Scientist: How does an antibody grip a site where hydrophobic side chains lie between acidic residues and a threonine-rich loop, when covering polar groups means stripping away their water? The target is a protease propeptide/inhibitor from Agaricomycetes.

Target sequence: MSGKYIVVFKSTASQEDISKFKETVTSEGGEIGQTFATTMKGFSATLSQKTLTQFNSLQEDPNSPIDYIEPDGVVTTQ

Starting antibody Fv: VH: QVQLQQSGPRLVRPSQTLSLTCAISGDSVSSEKVAWSWIRQSPSRGLEWLGRTFYNTQWSNDYAVSVKSRITVNPDTSRNQFTLQLNSVTPEDTALYYCARGEMIDSRFFILYWGQGTLVTVSS VL: QSALTQPASVSGSPGQSITISCTGTSSGIKKLRGVTWYQQHPDKAPKVLLYYDSKRASGVSSRFSGSKSGNTASLTISGLQAEDQADYHCSSRLSFYSLVFGGGTKLTVL

Co-folded model of the target and the binder:
């Protein structure tokens, strides 16, 4: 496990797309936390390192429904 | 027109709890896509984000690591305000404290409105 | 140590253009995640100028513009005026909910 993250989707992402990403998380040993249904398209989750690497690659892909991924919680920079 | 009016004491003794209030007019503390933050400013640390409260079907809070063990930010829907409590203060907590309103734009929060500021001195 | 580096001071003459930088440090933020710029006059609260890298807040002069390239954001003030003398702060998201600010830049108009 690499930690807790927020996965945010583009406004054009379908619920079907989002469900497929949730399935990837759980199938690779992660756990879905909160789903952001009303304010944005996204969810919080614990991600395996495999899933995190895959999703980080997808946020660079302009055709991916993933907008961005960020750590869920406080991050120290120093 | 959104306005944030701060209140609270200017002097707090070491080891006590610093408590500040931010009253909101022109908006609701429970508005979705809005987060309510506390930020402080000191000569030694500049601007420092402390934490926020946010409503998305339920209330959630996020706090800076530097204060996470001592801080609480609470909404008060009946008075349309939110508060800061910072426990066990030391002189290093002396700062100008601001409340602030963040708006969610394109699934990202941006702080766009600030209260007037409250200078709090922590001294014996 | 700030996770965002700004020059401590900059200066310019009326009518000139100046640029203030905001850079993520190698040991801190490696990617800027939505930059906001604030102007702060002495004894006043910060006032937003730009958010989301380059969008001007309501009522902010078009003399203020922003850009971002790589891990550096820039605030440019054209047609410098005496009232532009102030402190300027940048901020970026550090994580989904948390924010970090740069150390601030004092602009002097000579």
């Amino acid at each position: 496990m690499s930690g807790k993250y927020i996965v945010v989707f583009k406004s054009t992402a379908s619920q079907e797309d989002i469900s497929k990403f949730k399935e990837t998380v759980t199938s690779e040993g992660g756990e879905i936390g909160q789903t952001f249904a009303t304010t944005m398209k996204g969810f919080s989750a614990t991600l395996s390192q495999k899933t995190l690497t895959q999703f980080n690659s997808l946020q660079e892909d302009p055709n991916s429904p993933i907008d961005y991924i960020e750590p869920d919680g406080v991050v120290t920079t120093q | 027109q959104v306005q944030l009016q701060q209140s609270g004491p200017r002097l707090v003794r070491p080891s006590q709890t610093l408590s500040l209030t931010c009253a909101i007019s022109g908006d609701s503390v429970s508005s979705e896509k809005v987060a309510w933050s506390w930020i402080r400013q000191s000569p030694s640390r500049g601007l420092e984000w402390l934490g926020r409260t946010f409503y998305n079907t339920q209330w959630s809070n996020d706090y800076a690591v530097s204060v996470k063990s001592r801080i609480t930010v609470n909404p008060d829907t009946s008075r349309n305000q939110f508060t800061l409590q910072l426990n066990s203060v030391t002189p290093e907590d002396t700062a100008l404290y601001y409340c602030a309103r963040g708006e969610m734009i394109d699934s990202r929060f941006f702080i766009l409105y600030w209260g007037q500021g409250t200078l709090v001195t922590v001294s014996s | 140590q700030s996770a965002l580096t700004q020059p401590a001071s900059v200066s310019g003459s009326p009518g000139q253009s100046i640029t203030i930088s905001c850079t993520g440090t190698s040991s801190g933020i490696k990617k800027l995640r939505g930059v906001t710029w604030y102007q702060q006059h002495p004894d006043k609260a910060p006032k937003v100028l730009l958010y989301y890298d380059s969008k001007r807040a309501s009522g902010v002069s078009s003399r203020f513009s922003g850009s971002k390239s790589g891990n550096t954001a820039s605030l440019t003030i054209s047609g410098l005026q005496a009232e532009d003398q102030a402190d300027y702060h940048c901020s970026s998201r550090l994580s989904f909910y948390s924010l970090v600010f740069g150390g601030g830049t004092k602009l002097t108009v000579l």

Colleague: Every structure and every effect on binding here comes from computation, with no experiment behind it. Numbering is sequential along each chain. HC and LC mark the binder's heavy and light chains, and residues with neither label belong to the target.

Scientist: Take HC N56D + HC M104F. In CDR-H2, HC N56 hydrogen-bonds to T38, and in CDR-H3, HC M104 rests against T39 and M40. How does the mutant fare?

Colleague: The predicted effect is strongly positive, making it the running best. The pose shifts, and HC D56 hydrogen-bonds to the backbone of A37, T38 and T39 and to the threonine side chains, while HC F104 lies against T39. A carboxylate probably suits this loop's amides and hydroxyls, though neither mutation can be credited separately.

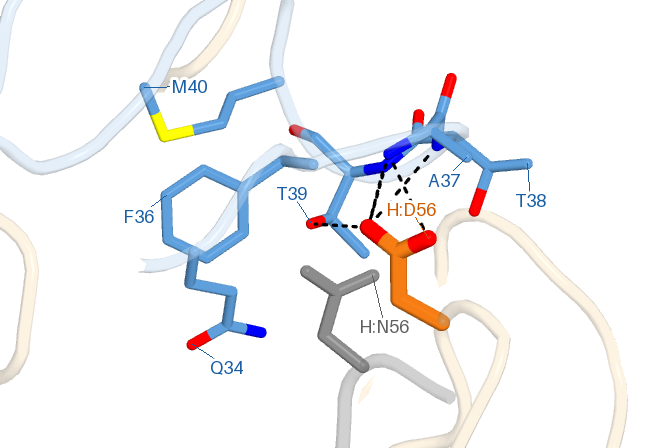
HC N56D beside target Q34 and F36 through M40, with the old side chain gray, the new one orange and target residues blue. The close-ups each come from a single predicted structure, whose polar contacts are dashed; the discussion ignores those that don't recur across predictions.

Scientist: In that design, LC R93 of CDR-L3 contacts Y68 and forms a salt bridge with E70. What does LC R93M do?

Colleague: It has a large positive predicted effect and joins the running best. LC M93 only grazes Y68, but HC D56 gains contact with F36, and LC F96 with T39. Burying the arginine may cost more than its salt bridge repays.

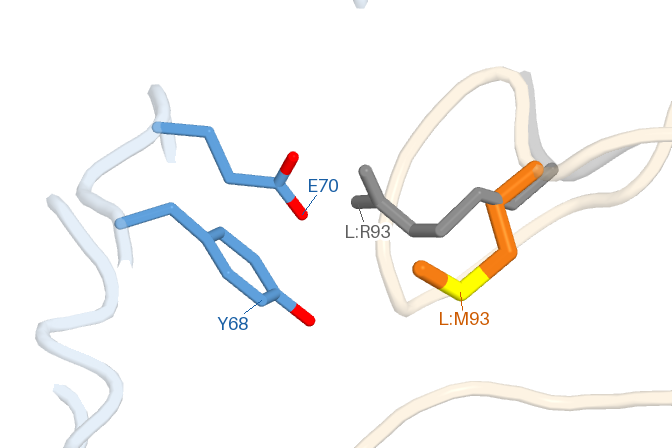
LC R93M with target Y68 and E70.

Scientist: What about HC D56P + HC S60G + HC F104I + LC M93V? The old residues respectively hold the threonine loop, brush Q34, contact T39 and graze Y68.

Colleague: The predicted effect is strongly negative. The pose moves, and of the new residues only HC I104 keeps steady contact, with T39 and M40. Proline cannot reproduce the aspartate's hydrogen bonds, which plausibly accounts for part of the loss.

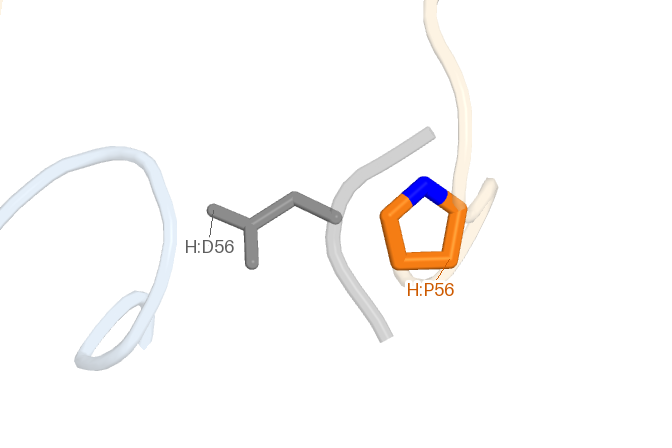
HC D56P, with the old binder laid onto the new pose and no target residue near enough to draw.

Scientist: Consider HC F104S + LC R33V + LC L94V + LC F96H. HC F104 meets T39, LC R33 meets Y68, and LC L94 has no steady partner. LC F96 covers I6, T39 and M40, and its backbone bonds to E70.

Colleague: That gives a large negative predicted effect. In a shifted pose, HC S104 bonds to the T39 backbone, LC V33 leaves Y68, LC V94 skims E70, and LC H96 only brushes P71. Losing the aromatic cover over I6 and M40 is a likely contributor.

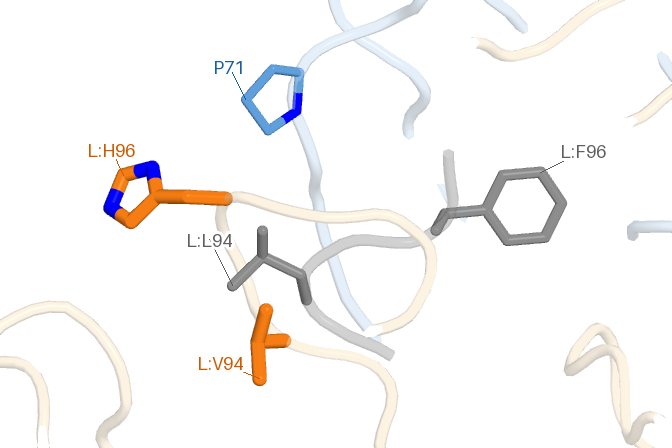
LC F96H + LC L94V near target P71, with the old binder laid onto the new pose.

Scientist: And HC S107T + LC Y97R? HC S107 sits against M40 and hydrogen-bonds to the K41 backbone and, through its own backbone, to Y68. LC Y97 contacts I6 and bonds to D72.

Colleague: Here the predicted effect is negative. HC T107 trades the serine's partners for V8, K10 and D67, while LC R97 forms a salt bridge with D72 and leaves I6. The branched threonine may fit poorly in the serine's place, but either mutation could be responsible.

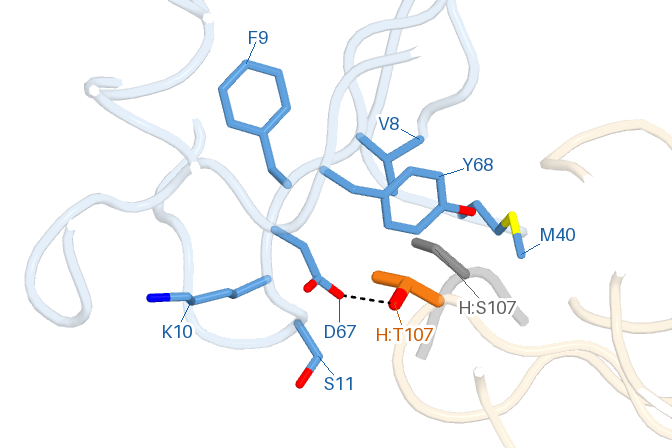
HC S107T among target V8 through S11, M40, D67 and Y68.

Scientist: How about HC F54Y + LC I29G + LC S95N + LC S98T? HC F54 leans on T39, LC S95 grazes E70, and the others lack steady contacts.

Colleague: The predicted effect is negative. These positions keep much the same contacts, and HC D56 loses touch with F36. That offers little explanation.

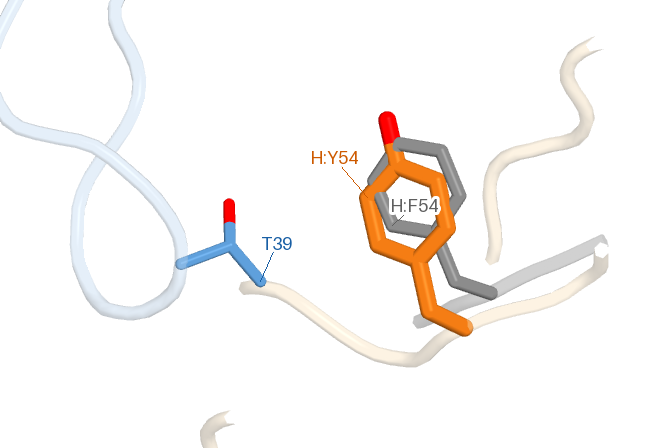
HC F54Y next to target T39.

Scientist: What happens with LC G28V + LC Y97R? LC G28 has no steady partner, and LC Y97 lies against I6 and D72.

Colleague: The predicted effect is about neutral, so the running best stands. LC R97 keeps I6 and pairs with the charge of D72. Arginine seems tolerated, which points toward HC S107T as the earlier liability.

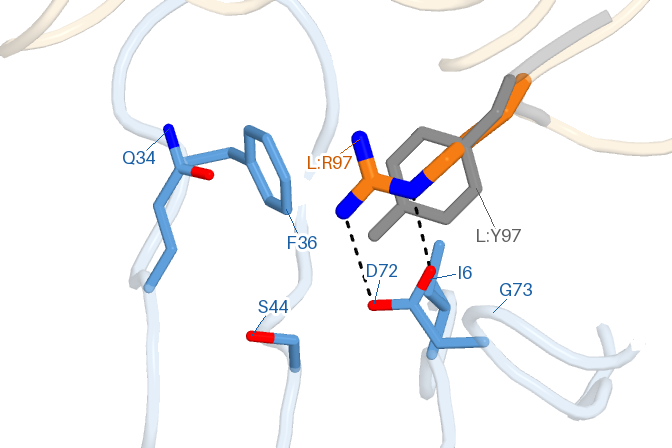
LC Y97R with target I6, Q34, F36, S44, D72 and G73.

Scientist: HC S60 in CDR-H2 only just reaches Q34. What comes of HC S60F alone?

Colleague: Essentially no change is predicted, and the mutant is set aside. The ring settles against Q34 and F36, so added contact need not bring a gain.

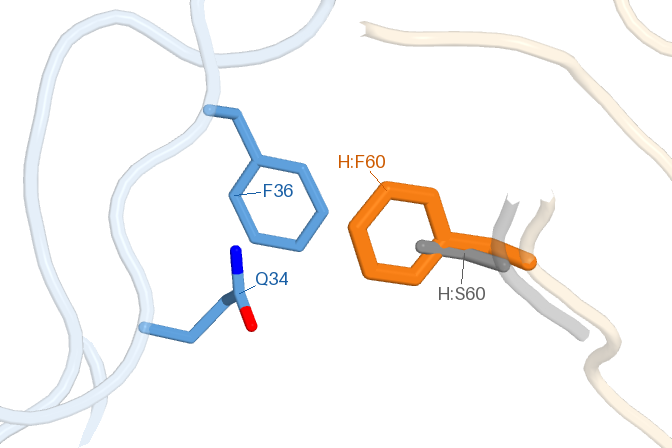
HC S60F beside target Q34 and F36.

Scientist: LC S95 has a similarly light touch on E70. What about LC S95Y?

Colleague: Its predicted effect is negative. The tyrosine presses against E70, but LC F96 loses I6, and LC Y97 swaps its hydrogen bond to D72 for one to the P71 backbone. Extra bulk here may unsettle its CDR-L3 neighbors.

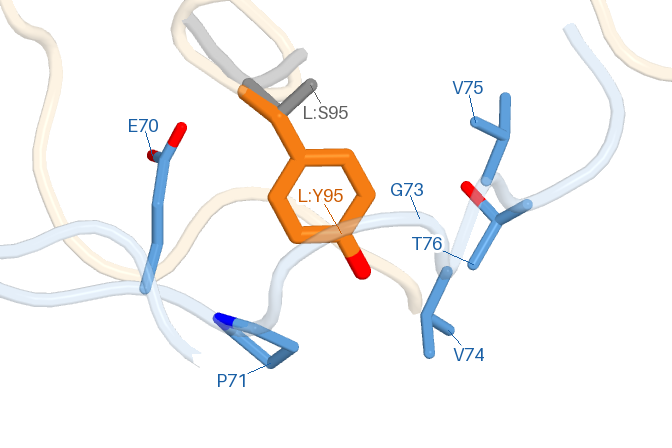
LC S95Y with target E70, P71 and G73 through T76.

Scientist: Take HC F104M + LC S27F + LC G28D + LC S95R. HC F104 contacts T39, LC S95 skims E70, and the CDR-L1 pair touches nothing steadily.

Colleague: The effect is predicted to be strongly negative. HC M104 reaches T39 and M40, LC R95 brushes E70 and P71, and the CDR-L1 pair stays unengaged. HC K33 loses T38 and HC S107 loses its bond to Y68, but the contacts single out no culprit.

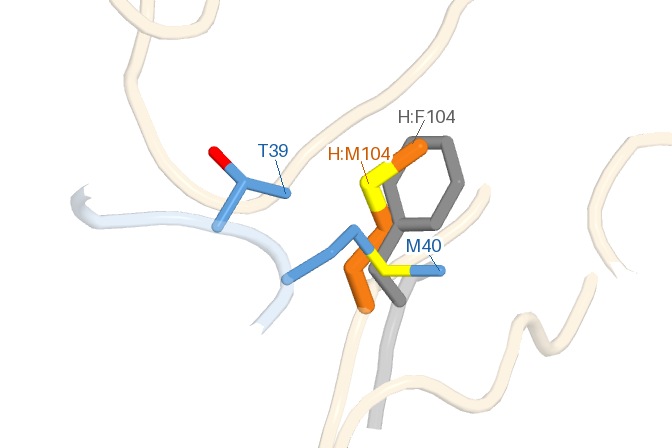
HC F104M against target T39 and M40.

Scientist: What of HC R108E + LC F96L? HC R108 forms a salt bridge with D67, and LC F96 spans I6, T39 and M40.

Colleague: A large negative effect is predicted. HC E108 loses the salt bridge and merely grazes Y68. LC L96 keeps its backbone bond to E70 and contacts I6 and V8, but not M40. An acid near D67 and a smaller hydrophobic side chain could both hurt.

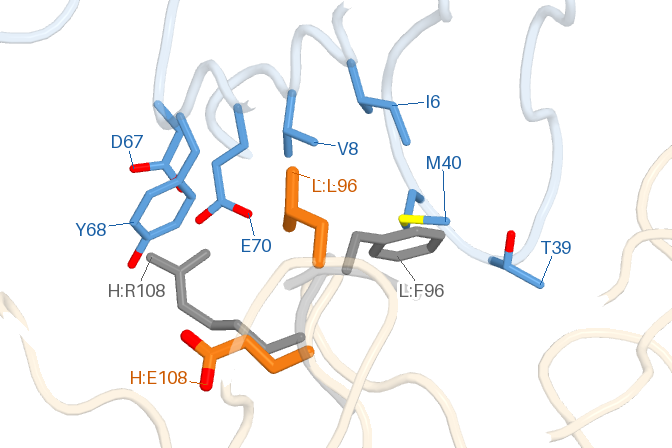
LC F96L + HC R108E with target I6, V8, T39, M40, D67, Y68 and E70.

Scientist: HC F54 and HC F104 both rest on T39. How does HC F54N + HC F104W compare?

Colleague: The predicted effect is strongly negative. HC N54 has no steady contact, HC W104 touches T39 and M40, and HC D56 loses packing against F36 and T38. Removing one ring and enlarging the other may spoil the fit around the loop.

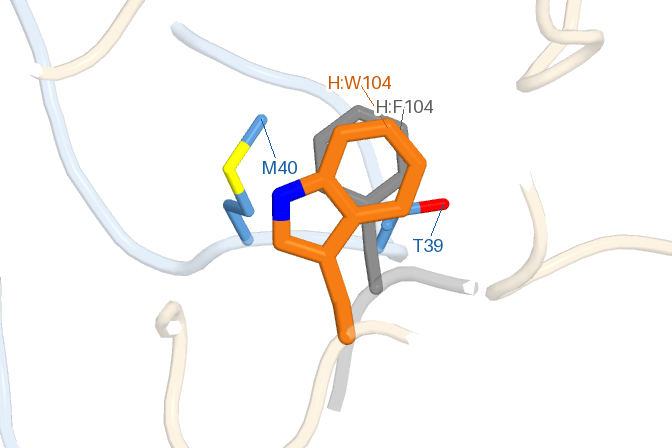
HC F104W beside target T39 and M40.

Scientist: And HC E32M + LC S95I? HC E32 in CDR-H1 lies against T38, while LC S95 grazes E70.

Colleague: This pair has a large negative predicted effect. HC M32 scarcely reaches T38, and LC I95 contacts E70 and V75. A looser hold on the loop, added bulk in CDR-L3, or both could explain it.

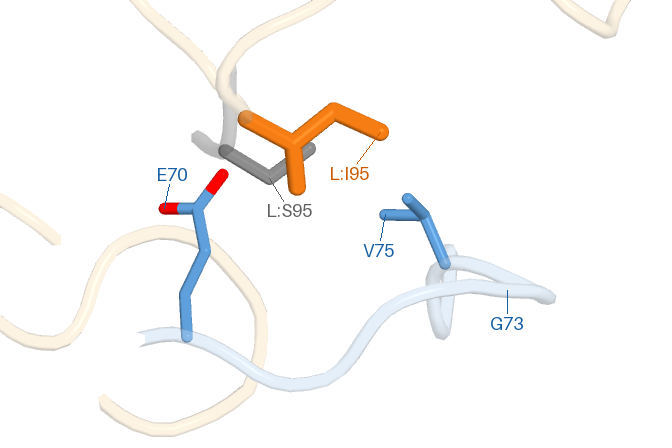
LC S95I with target E70, G73 and V75.

Scientist: LC Y97 touches I6 and hydrogen-bonds to D72. What if LC Y97F removes its hydroxyl?

Colleague: The predicted effect is roughly neutral, leaving the running best in place. Without that bond, the ring still contacts I6 and D72 and adds G73, suggesting the hydroxyl is dispensable.

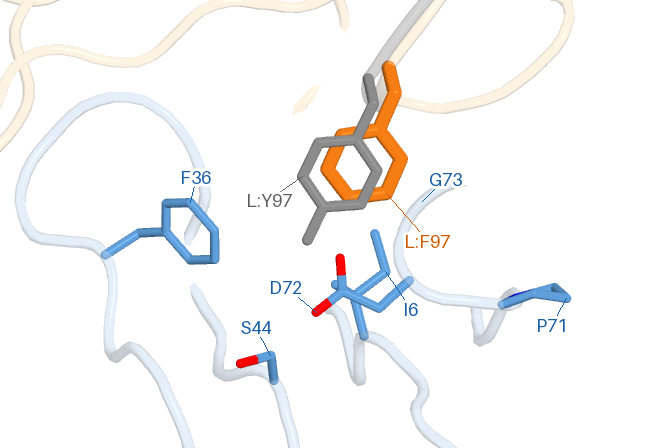
LC Y97F among target I6, F36, S44 and P71 through G73.

Scientist: What does HC F104D do alone, replacing the ring on T39 with an acid?

Colleague: Its predicted effect is strongly negative. HC D104 contacts T39 and M40 and even bonds to the M40 backbone, but that probably cannot repay desolvating a charge. Since mutants with other hydrophobic residues here also fall short, phenylalanine's shape may matter too.

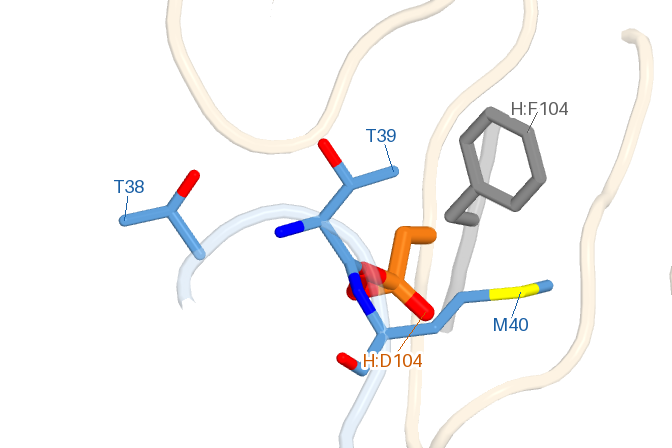
HC F104D with target T38, T39 and M40.

Scientist: Consider HC T57V + HC F104N + LC L94Q + LC S95F. HC T57 brushes A37, HC F104 meets T39, LC L94 has no steady contact, and LC S95 skims E70.

Colleague: Together they have a large negative predicted effect. The HC positions keep their partners, LC Q94 grazes E70, and LC F95 lies on E70 and V74, while LC Y97 loses D72. This fits a preference for HC F104 and LC S95 without isolating either.

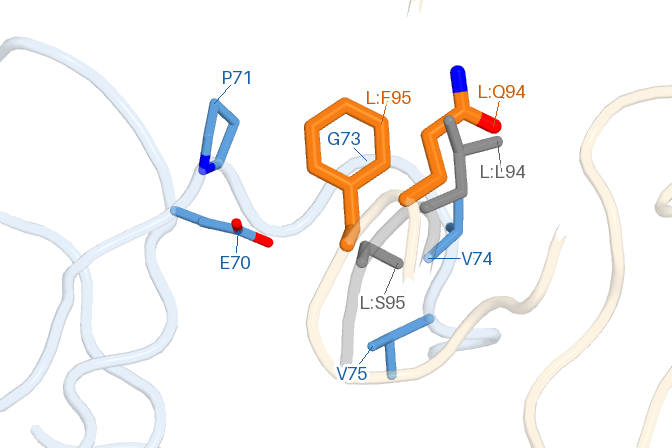
LC S95F + LC L94Q near target E70, P71 and G73 through V75.

Scientist: How about HC S107Y, where the serine contacts M40 and bonds with K41 and Y68?

Colleague: The predicted effect is strongly negative. The tyrosine lies against M40 and K41 without those hydrogen bonds, and HC R108 loses its salt bridge to D67. As with threonine, a larger side chain seems unable to sit where serine does.

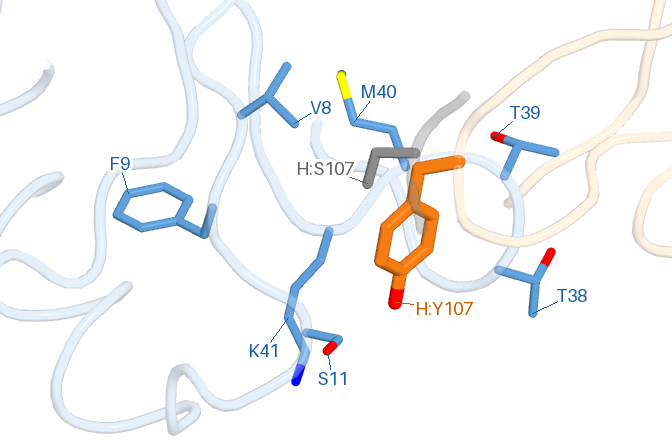
HC S107Y among target V8, F9, S11 and T38 through K41.

Scientist: And HC S60F + LC S27Y + LC R33G + LC Y97R? HC S60 grazes Q34, LC S27 has no steady partner, LC R33 contacts Y68, and LC Y97 meets I6 and D72.

Colleague: The predicted effect is positive, and this becomes the running best. HC F60 covers Q34 and F36, LC Y27 hydrogen-bonds to E70, and LC R97 keeps I6, bonds to Q34 and forms a salt bridge with D72. LC G33 has no steady contact, but LC K31 gains bonds to the backbone of Q59 and D67. HC S60F and LC Y97R each appear in a neutral mutant, so the gain may come from the CDR-L1 changes or from the combination.

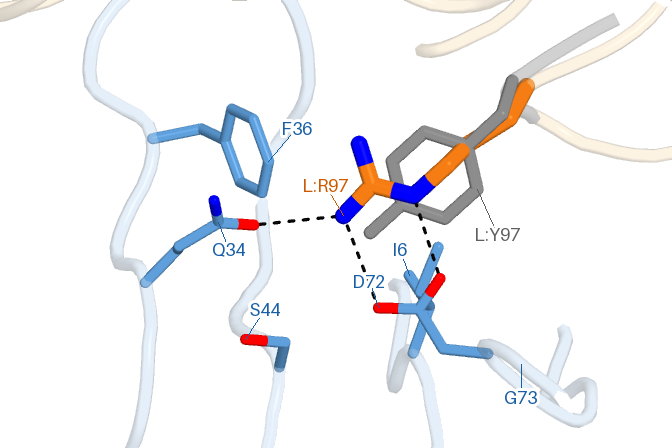
LC Y97R surrounded by target I6, Q34, F36, S44, D72 and G73.

Scientist: Which design ranks highest overall?

Colleague: That one, with predicted binding far better than the start's and a confidently modelled interface. It carries HC N56D + HC S60F + HC M104F + LC S27Y + LC R33G + LC R93M + LC Y97R.

Its sequence: VH: QVQLQQSGPRLVRPSQTLSLTCAISGDSVSSEKVAWSWIRQSPSRGLEWLGRTFYDTQWFNDYAVSVKSRITVNPDTSRNQFTLQLNSVTPEDTALYYCARGEFIDSRFFILYWGQGTLVTVSS VL: QSALTQPASVSGSPGQSITISCTGTSYGIKKLGGVTWYQQHPDKAPKVLLYYDSKRASGVSSRFSGSKSGNTASLTISGLQAEDQADYHCSSMLSFRSLVFGGGTKLTVL

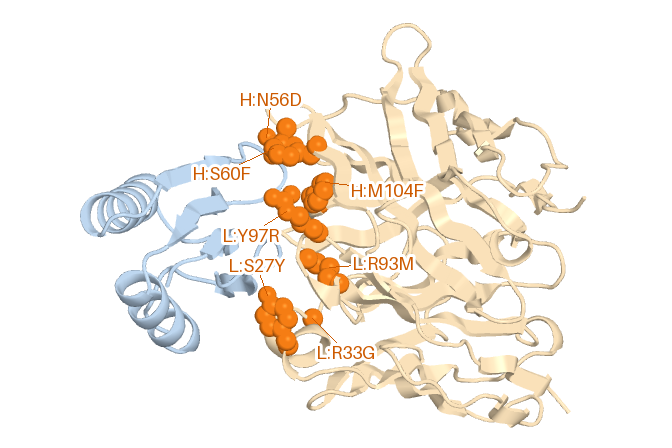
The whole final complex, with the target pale blue, the binder pale orange and side chains that differ from the start as orange spheres.

Scientist: So what does this target want from a binder?

Colleague: The predictions favor an aspartate at HC 56 to accept hydrogen bonds from the target's A37 to T39 loop, with phenylalanines at HC 54 and HC 104 against T39. They favor another phenylalanine at LC 96 over I6, F36 and M40, a small serine at HC 107 by the K41 backbone, and an arginine at HC 108 facing D67. At LC 93, methionine is preferred to arginine despite the lost salt bridge. Single mutations support the choices at HC 104, HC 107 and LC 93, while the others rest on combined changes.

LC 97 appears to accept tyrosine, phenylalanine or arginine, and HC F60, LC Y27 and LC G33 are favored only as part of a set. The predictions argue against enlarging HC S107 or LC S95, putting an acid at HC 104 or HC 108, and giving up the rings around T39 and the hydrophobic patch.